# Side-chain substitutions in a minibinder against LptE

The target is the LPS-assembly lipoprotein LptE, which helps deliver lipopolysaccharide to the outer membrane of Gram-negative bacteria. The site is a stretch of β-strands and the adjoining loops, and the binder is a helical protein of 72 residues.

Target sequence: MRLKNLILSNSLYFFFSLLWGCGLFTFSGVSLSPNVKTFSIQFYTEVSDGPTDMPDKLTEALATQILRITNSLTREEKDGDIQYEGVIKSFSYRTTFSTKDNDQDKELKEVQRLTITIEVSYLNPSNEASSFKKKQFSASADIMSTEDQSKKEPELIELIVRQLVDDIYNKSIDNW

Starting binder: SREKIEILARFFIGEAMPRGIENREEIIELLEELLATKDKKKMKKIIKEIQKKYPKDDKDMRENLEILEALA

The predicted pose of the binder on its target:
Amino acid sequence: MRLKNLILSNSLYFFFSLLWGCGLFTFSGVSLSPNVKTFSIQFYTEVSDGPTDMPDKLTEALATQILRITNSLTREEKDGDIQYEGVIKSFSYRTTFSTKDNDQDKELKEVQRLTITIEVSYLNPSNEASSFKKKQFSASADIMSTEDQSKKEPELIELIVRQLVDDIYNKSIDNW
Amino acid sequence: SREKIEILARFFIGEAMPRGIENREEIIELLEELLATKDKKKMKKIIKEIQKKYPKDDKDMRENLEILEALA
Repeated sequence: MRLKNLILSNSLYFFFSLLWGCGLFTFSGVSLSPNVKTFSIQFYTEVSDGPTDMPDKLTEALATQILRITNSLTREEKDGDIQYEGVIKSFSYRTTFSTKDNDQDKELKEVQRLTITIEVSYLNPSNEASSFKKKQFSASADIMSTEDQSKKEPELIELIVRQLVDDIYNKSIDNW
Repeated sequence: SREKIEILARFFIGEAMPRGIENREEIIELLEELLATKDKKKMKKIIKEIQKKYPKDDKDMRENLEILEALA
């Protein structure tokens, strides 16, 4: 009776230890060395199309994602322990066609597709395997050709920026 | 949905004609043949040939080619 209770009690402590280990083990820190404490982001544009604050929008969105998810990094203006440098390569609309998702007769819709393409370099000296140079990222969003492009453009940009930031983060920090 | 196929085929001709894409003349000829035929099996074969010849890096047009194949 006493020996069985001691074994059961030790098993319960071991089980609690596993739960604590499980709760403490996250993937958010797996691709980052403990020596990585700061990050910096530099975006600029090569194109005159689109809003003039496009580099700032990308910078703030990426910084917000890094701060929120890593919870351990501090932003620096330049020369962070990990560094992002990016350039907007294109900002353009193209007429194309899309179909309604729930339309059984496959109704064609003429859309204007905004595509933003950026080129990003990510430097992580602590993990060279995660680093990359001049990698292209591209995302698109559509409006119907009957809609006012200038009024809808901010909404399209928000969708595209969110997608680009997710892709950059997943390729750099959460790439395992 | 013959009308939708003709809309997309004419759209592709308009995209290919002014552009210096690889296989432009062959693609335009295939699109014109697609507009001329009503045989569904022949249409599907033609669309497959267009997919083989169209530039692989143009994701927007590749998506529209998939729509075209689905309509046939």

Every structure and binding effect described here is inferred by computation, and none is measured.

In the starting model, binder helices 1 and 4 share the target's Phe97 and the threonines around it. Acidic binder residues face the target's Arg94 and Arg113, while the beginning of helix 1 reaches the target loop bearing Leu108. Each variant is compared with the parent, meaning the best design so far.

## Helix 1 and the loop facing Arg94

F11H is predicted to leave the binder's hold on the target much looser than the parent's. Binder Phe11, in helix 1, rests against the target's Thr95 and Phe97. Histidine is smaller and more polar, so it may cover this patch less well in this parent, but the model is too uncertain to assign it contacts. The substitution is dropped.

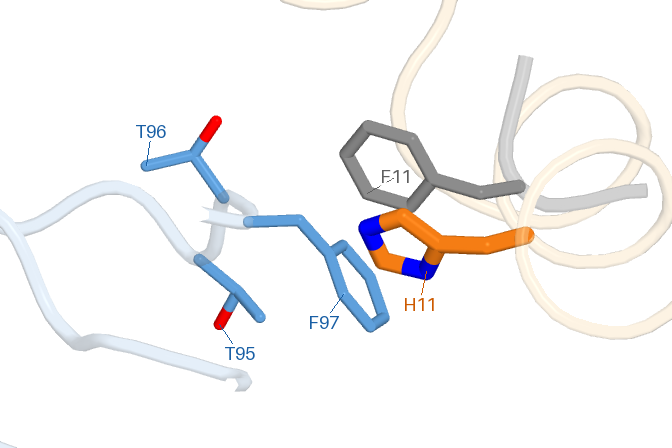
F11H beside target Thr95, Thr96 and Phe97, with the old side chain in gray, the new one in orange and target residues in blue. These views use one predicted model apiece and draw its polar contacts as dashes; the text follows the consensus of the predictions, so the two can differ.

The L8Y variant is judged far worse in predicted binding and is set aside. Binder Leu8, also in helix 1, touches both Phe97 and Leu108 of the target. With tyrosine the binder has no reliable placement, perhaps because a long, rigid ring fits poorly between two hydrophobic neighbors.

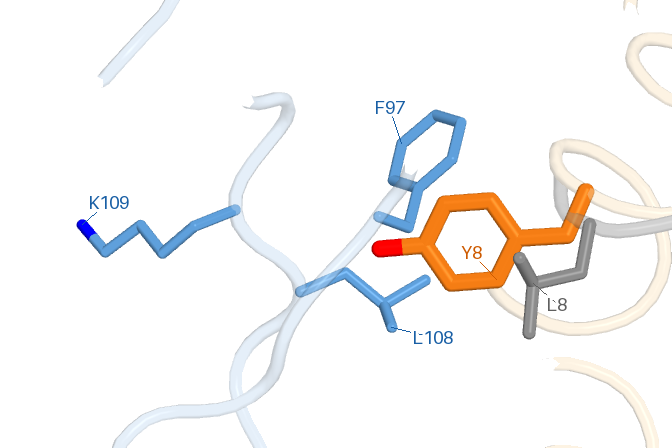
L8Y laid onto the parent's pose, with target Phe97, Leu108 and Lys109.

Applied to the parent, D58Y strongly disfavors modelled binding. Asp58 sits in a binder loop and forms a salt bridge with target Arg94. Tyrosine brings bulk and no charge, and the complex becomes uncertain. Losing the ion pair is a plausible cause, and Asp58 stays.

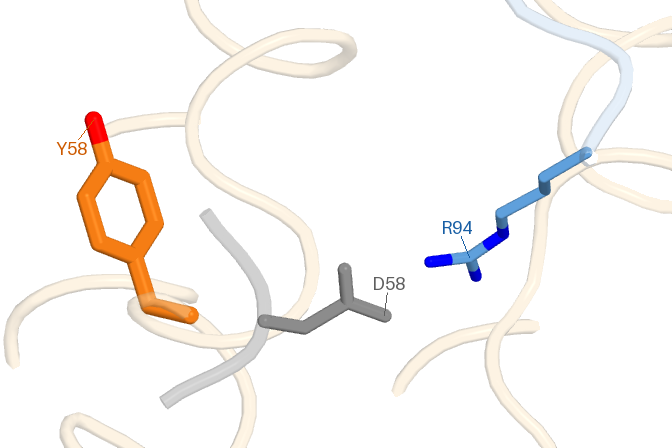
D58Y laid onto the parent's pose, with target Arg94.

With K4P/D58N, the binder is expected to bind less strongly. Binder Lys4 hydrogen-bonds to the backbone of target Asp105 and Lys106 and leans on Leu108. Proline could disturb the start of helix 1, while asparagine keeps the shape of Asp58 without its charge. No dependable pose emerges to separate these effects, and neither change is kept.

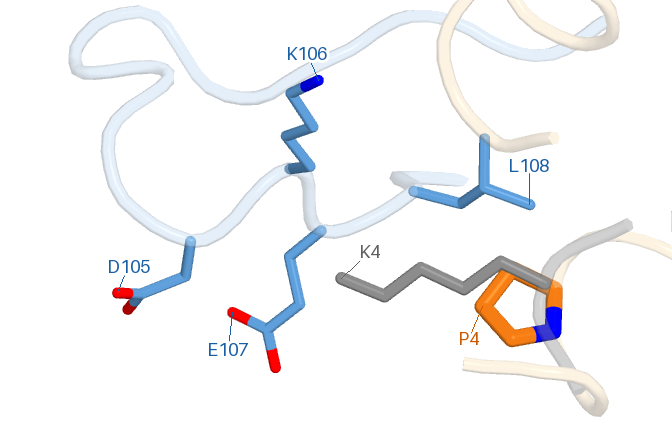
K4P beside the target loop from Asp105 to Leu108.

## Helix 4 and the start of helix 1

Following N64H, predicted binding is greatly reduced. Binder Asn64, in helix 4, hydrogen-bonds to target Thr96 and the backbone of Phe97, and also lies against Phe97. The histidine ring may be too bulky this close to the strand, although its contacts cannot be modelled with confidence. The parent stands.

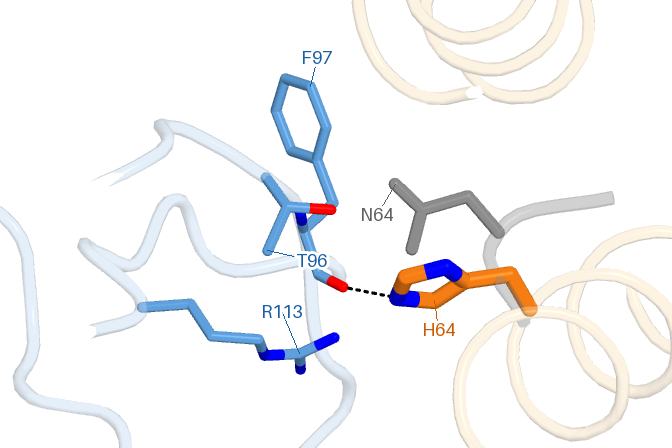
N64H with target Thr96, Phe97 and Arg113.

K4G/D58Q leaves the computed hold far looser and is discarded. Glycine removes the binder side chain that reaches target Leu108 and tends to destabilize helices. Glutamine removes a charge facing target Arg94. The pose is unresolved and either change could be responsible, though every neutral replacement for Asp58 so far belongs to a poorer variant.

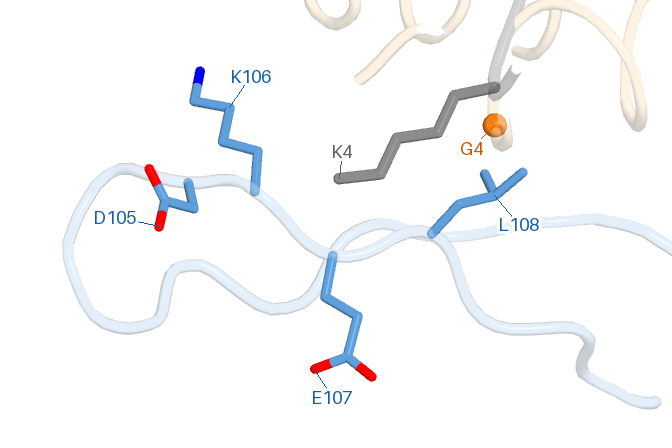
K4G beside the target loop from Asp105 to Leu108.

The I67H variant is predicted to bind worse than the parent. Binder Ile67, further along helix 4, sits against target Ser98 and Thr99. A flat, polar ring may match that surface less well than a branched aliphatic group does. The model offers no trustworthy arrangement, and isoleucine remains.

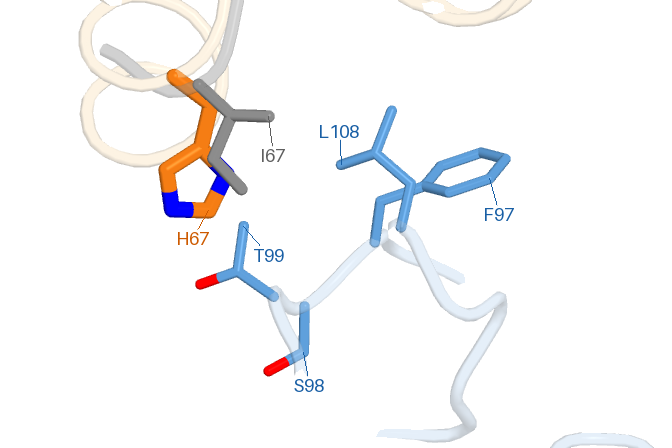
I67H with target Phe97, Ser98, Thr99 and Leu108.

On the same parent, K4Y/I7Y disfavors predicted binding. Binder Ile7 touches target Phe97, one helical turn from Lys4 and its contacts with the Leu108 loop. Two large rings could crowd this end of helix 1, but the uncertain complex does not show which matters more. Both are dropped.

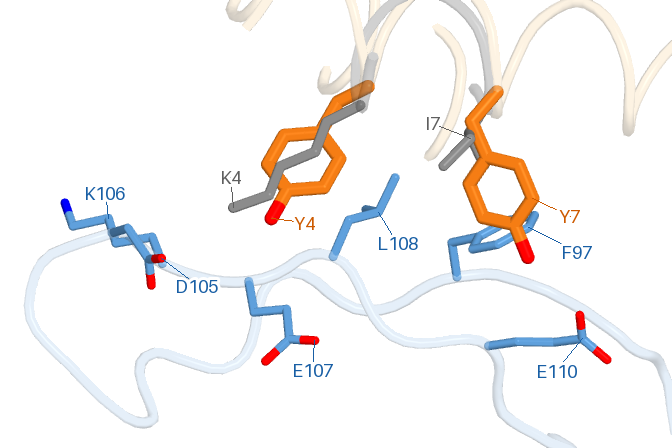
K4Y/I7Y with target Phe97, Leu108 and nearby loop residues.

If the binder carries N64Q/I67K, it is expected to bind far less strongly. Glutamine lengthens the amide that meets target Thr96 and Phe97, and lysine puts a charge where isoleucine covers Ser98 and Thr99. Either could upset the seating of helix 4. The binder cannot be placed reliably, and the pair is rejected.

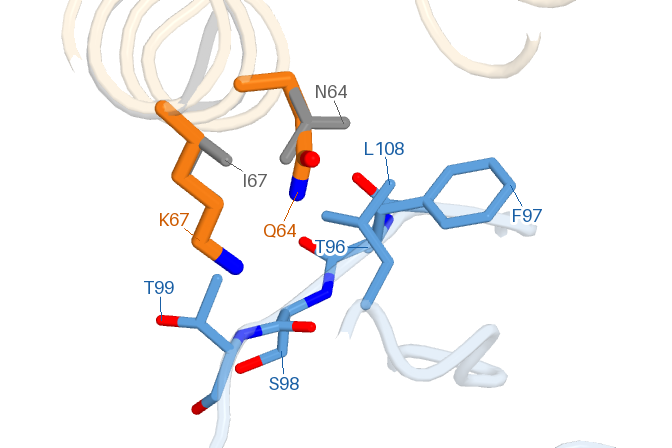
N64Q/I67K laid onto the parent's pose, with target Thr96 through Thr99 and Leu108.

After D60N, modelled binding falls sharply. Binder Asp60, in helix 4, forms salt bridges with both Arg94 and Arg113 of the target and also rests against Arg113. Asparagine is nearly the same size, so the loss of a well-defined complex points to the negative charge as the important feature. Asp60 is retained.

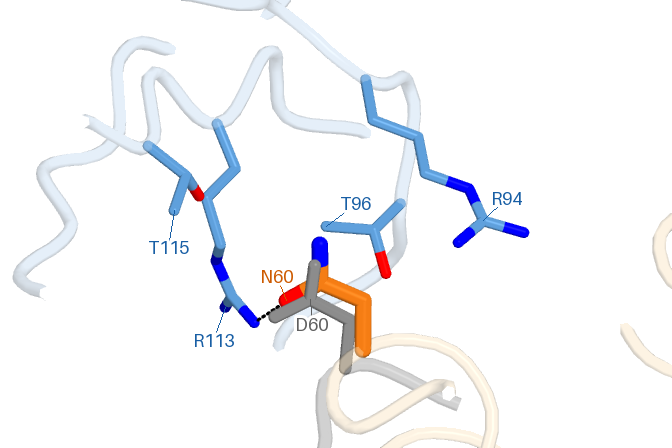
D60N with target Arg94, Thr96, Arg113 and Thr115.

## The margins of the interface

I28V/A70D leaves the predicted hold about as it was. Binder position 28, in helix 2, has no lasting target contact as either residue. In helix 4, Ala70 only grazes target Lys106, whereas Asp70 forms a salt bridge with it. An ion pair at the edge may gain little over contact with water, or the valine may offset it. The parent is unchanged.

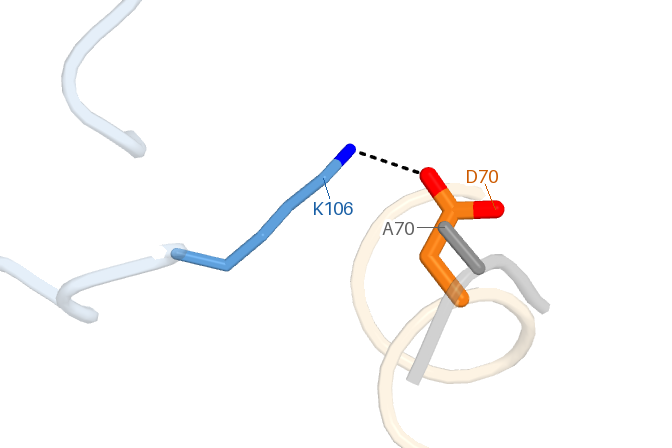
A70D with target Lys106.

The F12L variant is judged better in computed binding and becomes the parent. Neither phenylalanine nor leucine at this helix 1 position keeps contact with the target. Elsewhere, binder Asp60 now nestles against target Arg94 as well as pairing with its charge. Leucine may let the binder's helices settle differently, but direct contacts do not explain the gain.

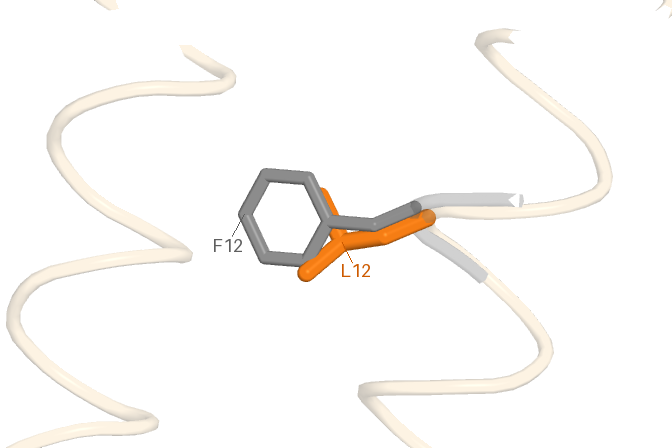
F12L, with no target residue close enough to be drawn.

## Around Phe97, the arginines and Leu108

Applied to this parent, F11Y strongly disfavors predicted binding and is dropped. Binder Phe11 now lies across target Thr95, Thr96 and Phe97. Tyrosine adds only a hydroxyl, yet the pose becomes unreliable, suggesting little room for a longer side chain against the strand.

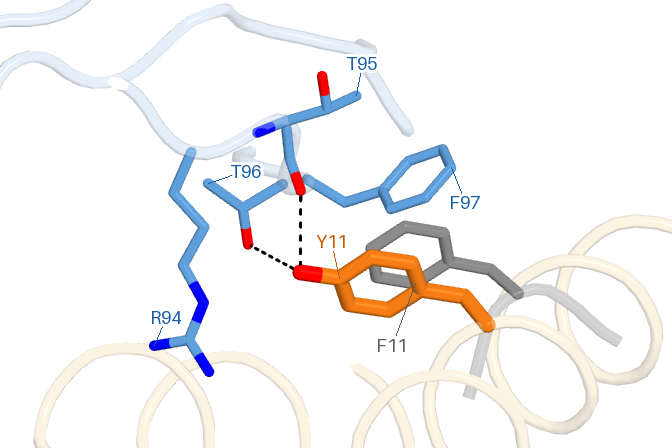
F11Y with target Arg94 through Phe97.

With D60Y/E63D, the binder is expected to bind much less strongly. Tyrosine removes the binder carboxylate shared by target Arg94 and Arg113, and aspartate shortens Glu63, the other helix 4 partner of Arg113. No firm pose remains. The result agrees with D60N, although it does not isolate either change, and neither is kept.

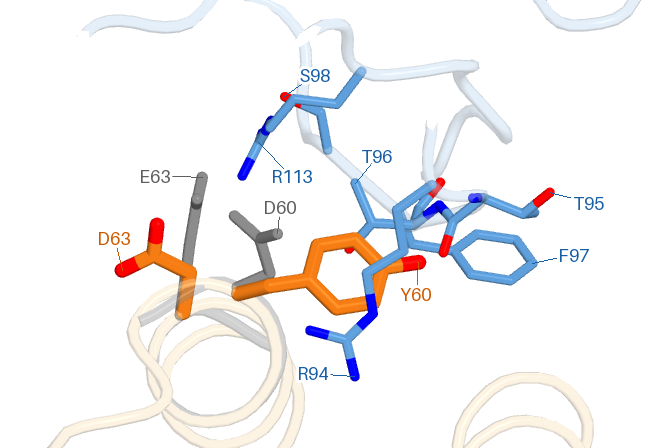
D60Y/E63D laid onto the parent's pose, with target Arg94 through Ser98 and Arg113.

Following L8M/E63V, computed binding is greatly reduced. Binder Leu8 touches target Phe97 in this parent, and methionine is a more flexible substitute. Valine cannot reproduce the salt bridge from Glu63 to target Arg113 and is less suited to a helix. With the complex poorly defined, their separate costs are unknown, and both are discarded.

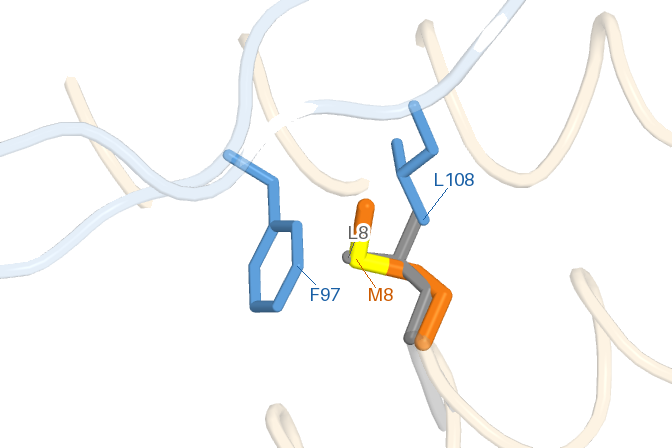
L8M laid onto the parent's pose, with target Phe97 and Leu108.

K4E/R19E tightens the predicted hold, and both substitutions are carried forward. Binder Glu4 gives up the lysine's hydrogen bonds to the backbone of target Asp105 and Lys106, but makes one to the backbone of Leu108 and still touches that residue. Arg19, in a binder loop, sits close to the like-charged target Arg94, whereas Glu19 has no persistent contact. Relief of repulsion and the new hydrogen bond are both plausible contributors.

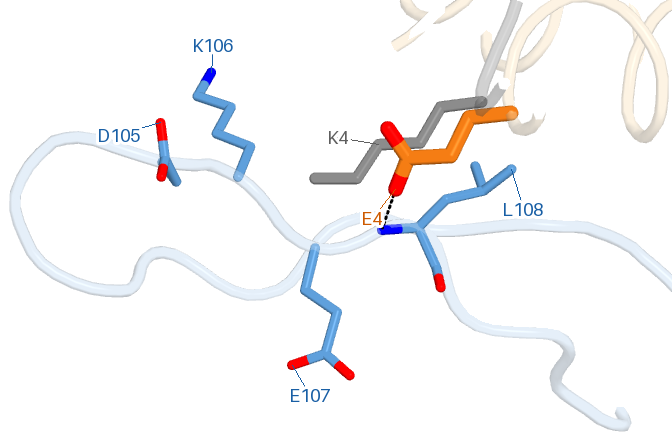
K4E beside the target loop from Asp105 to Leu108.

The F11H/N64I variant is predicted to bind better and becomes the parent. Binder His11 keeps the contacts with target Thr95 and Phe97, loses the one with Thr96, and adds a hydrogen bond to the Thr95 backbone. Ile64 gives up the asparagine's hydrogen bonds but stays against Phe97, a natural partner for a hydrocarbon side chain. Binder Ile67 also gains contact with target Leu108.

F11H alone does far worse in the starting binder, so its effect appears to depend on context. Ile64 may complement it or outweigh a cost, and the changes at binder positions 4, 12 and 19 may also matter.

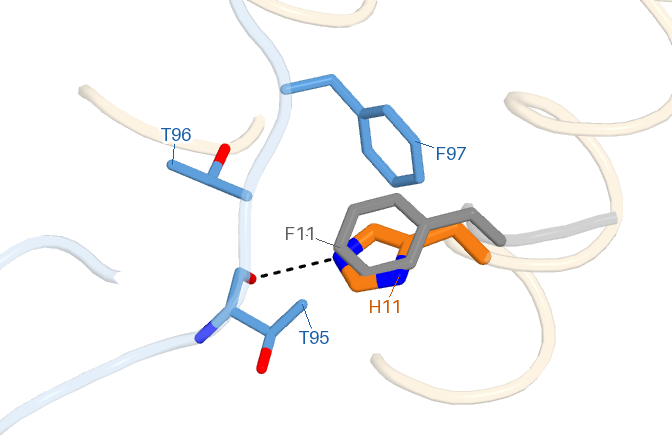
F11H with target Thr95, Thr96 and Phe97.

Applied to that parent, E63R/I64V strongly disfavors modelled binding and is rejected. Binder Arg63 loses the glutamate's salt bridge to target Arg113 and finds no stable partner. The smaller Val64 still touches target Phe97, but the binder shifts, and Asp60 no longer rests against target Arg94. Charge reversal is a likely contributor, though reduced bulk at position 64 cannot be excluded.

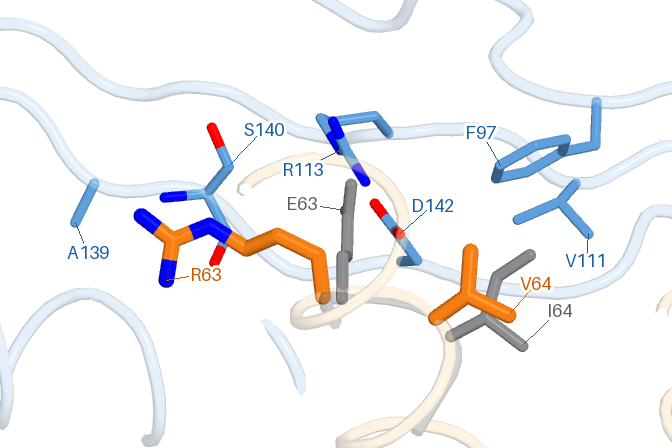
E63R/I64V with the parent laid onto the new pose, showing target residues including Phe97, Val111 and Arg113.

## The whole interface

The best design carries K4E/F11H/F12L/R19E/N64I. It has a confidently modelled interface and is predicted to bind far better than the starting binder.

Final binder: SREEIEILARHLIGEAMPEGIENREEIIELLEELLATKDKKKMKKIIKEIQKKYPKDDKDMREILEILEALA

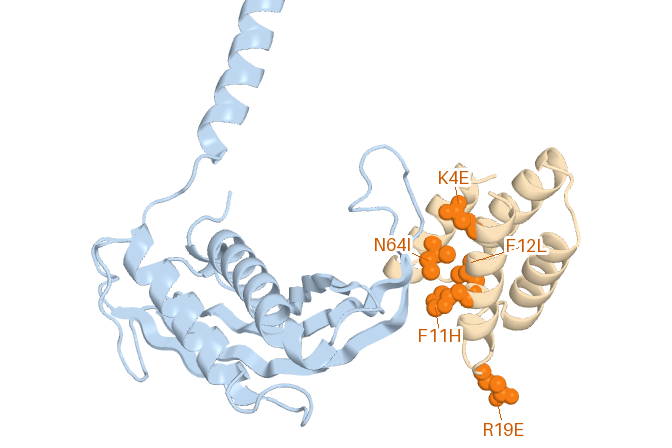
The final complex, with the target in pale blue, the binder in pale orange and side chains that differ from the start as orange spheres.

The predictions favor a close-fitting, mostly aliphatic surround for target Phe97, supplied by binder Ile7, Leu8 and Ile64, with Ile67 covering Ser98 and Thr99. Leu8, Ile67 and Glu4 meet target Leu108. Position 11 suits a ring no longer than phenylalanine, and histidine is favored only alongside the other final substitutions. Just off the interface, leucine is preferred to phenylalanine at position 12.

The predictions also favor negative charge opposite the target's arginines. Binder Glu15, Asp58 and Asp60 pair with Arg94, which Met61 also touches, while Asp60 and Glu63 pair with Arg113. The clearest evidence for charge is at Asp60. The changes to avoid are neutralizing these acids, placing positive residues near the arginines, and adding bulky or longer rings around Phe97.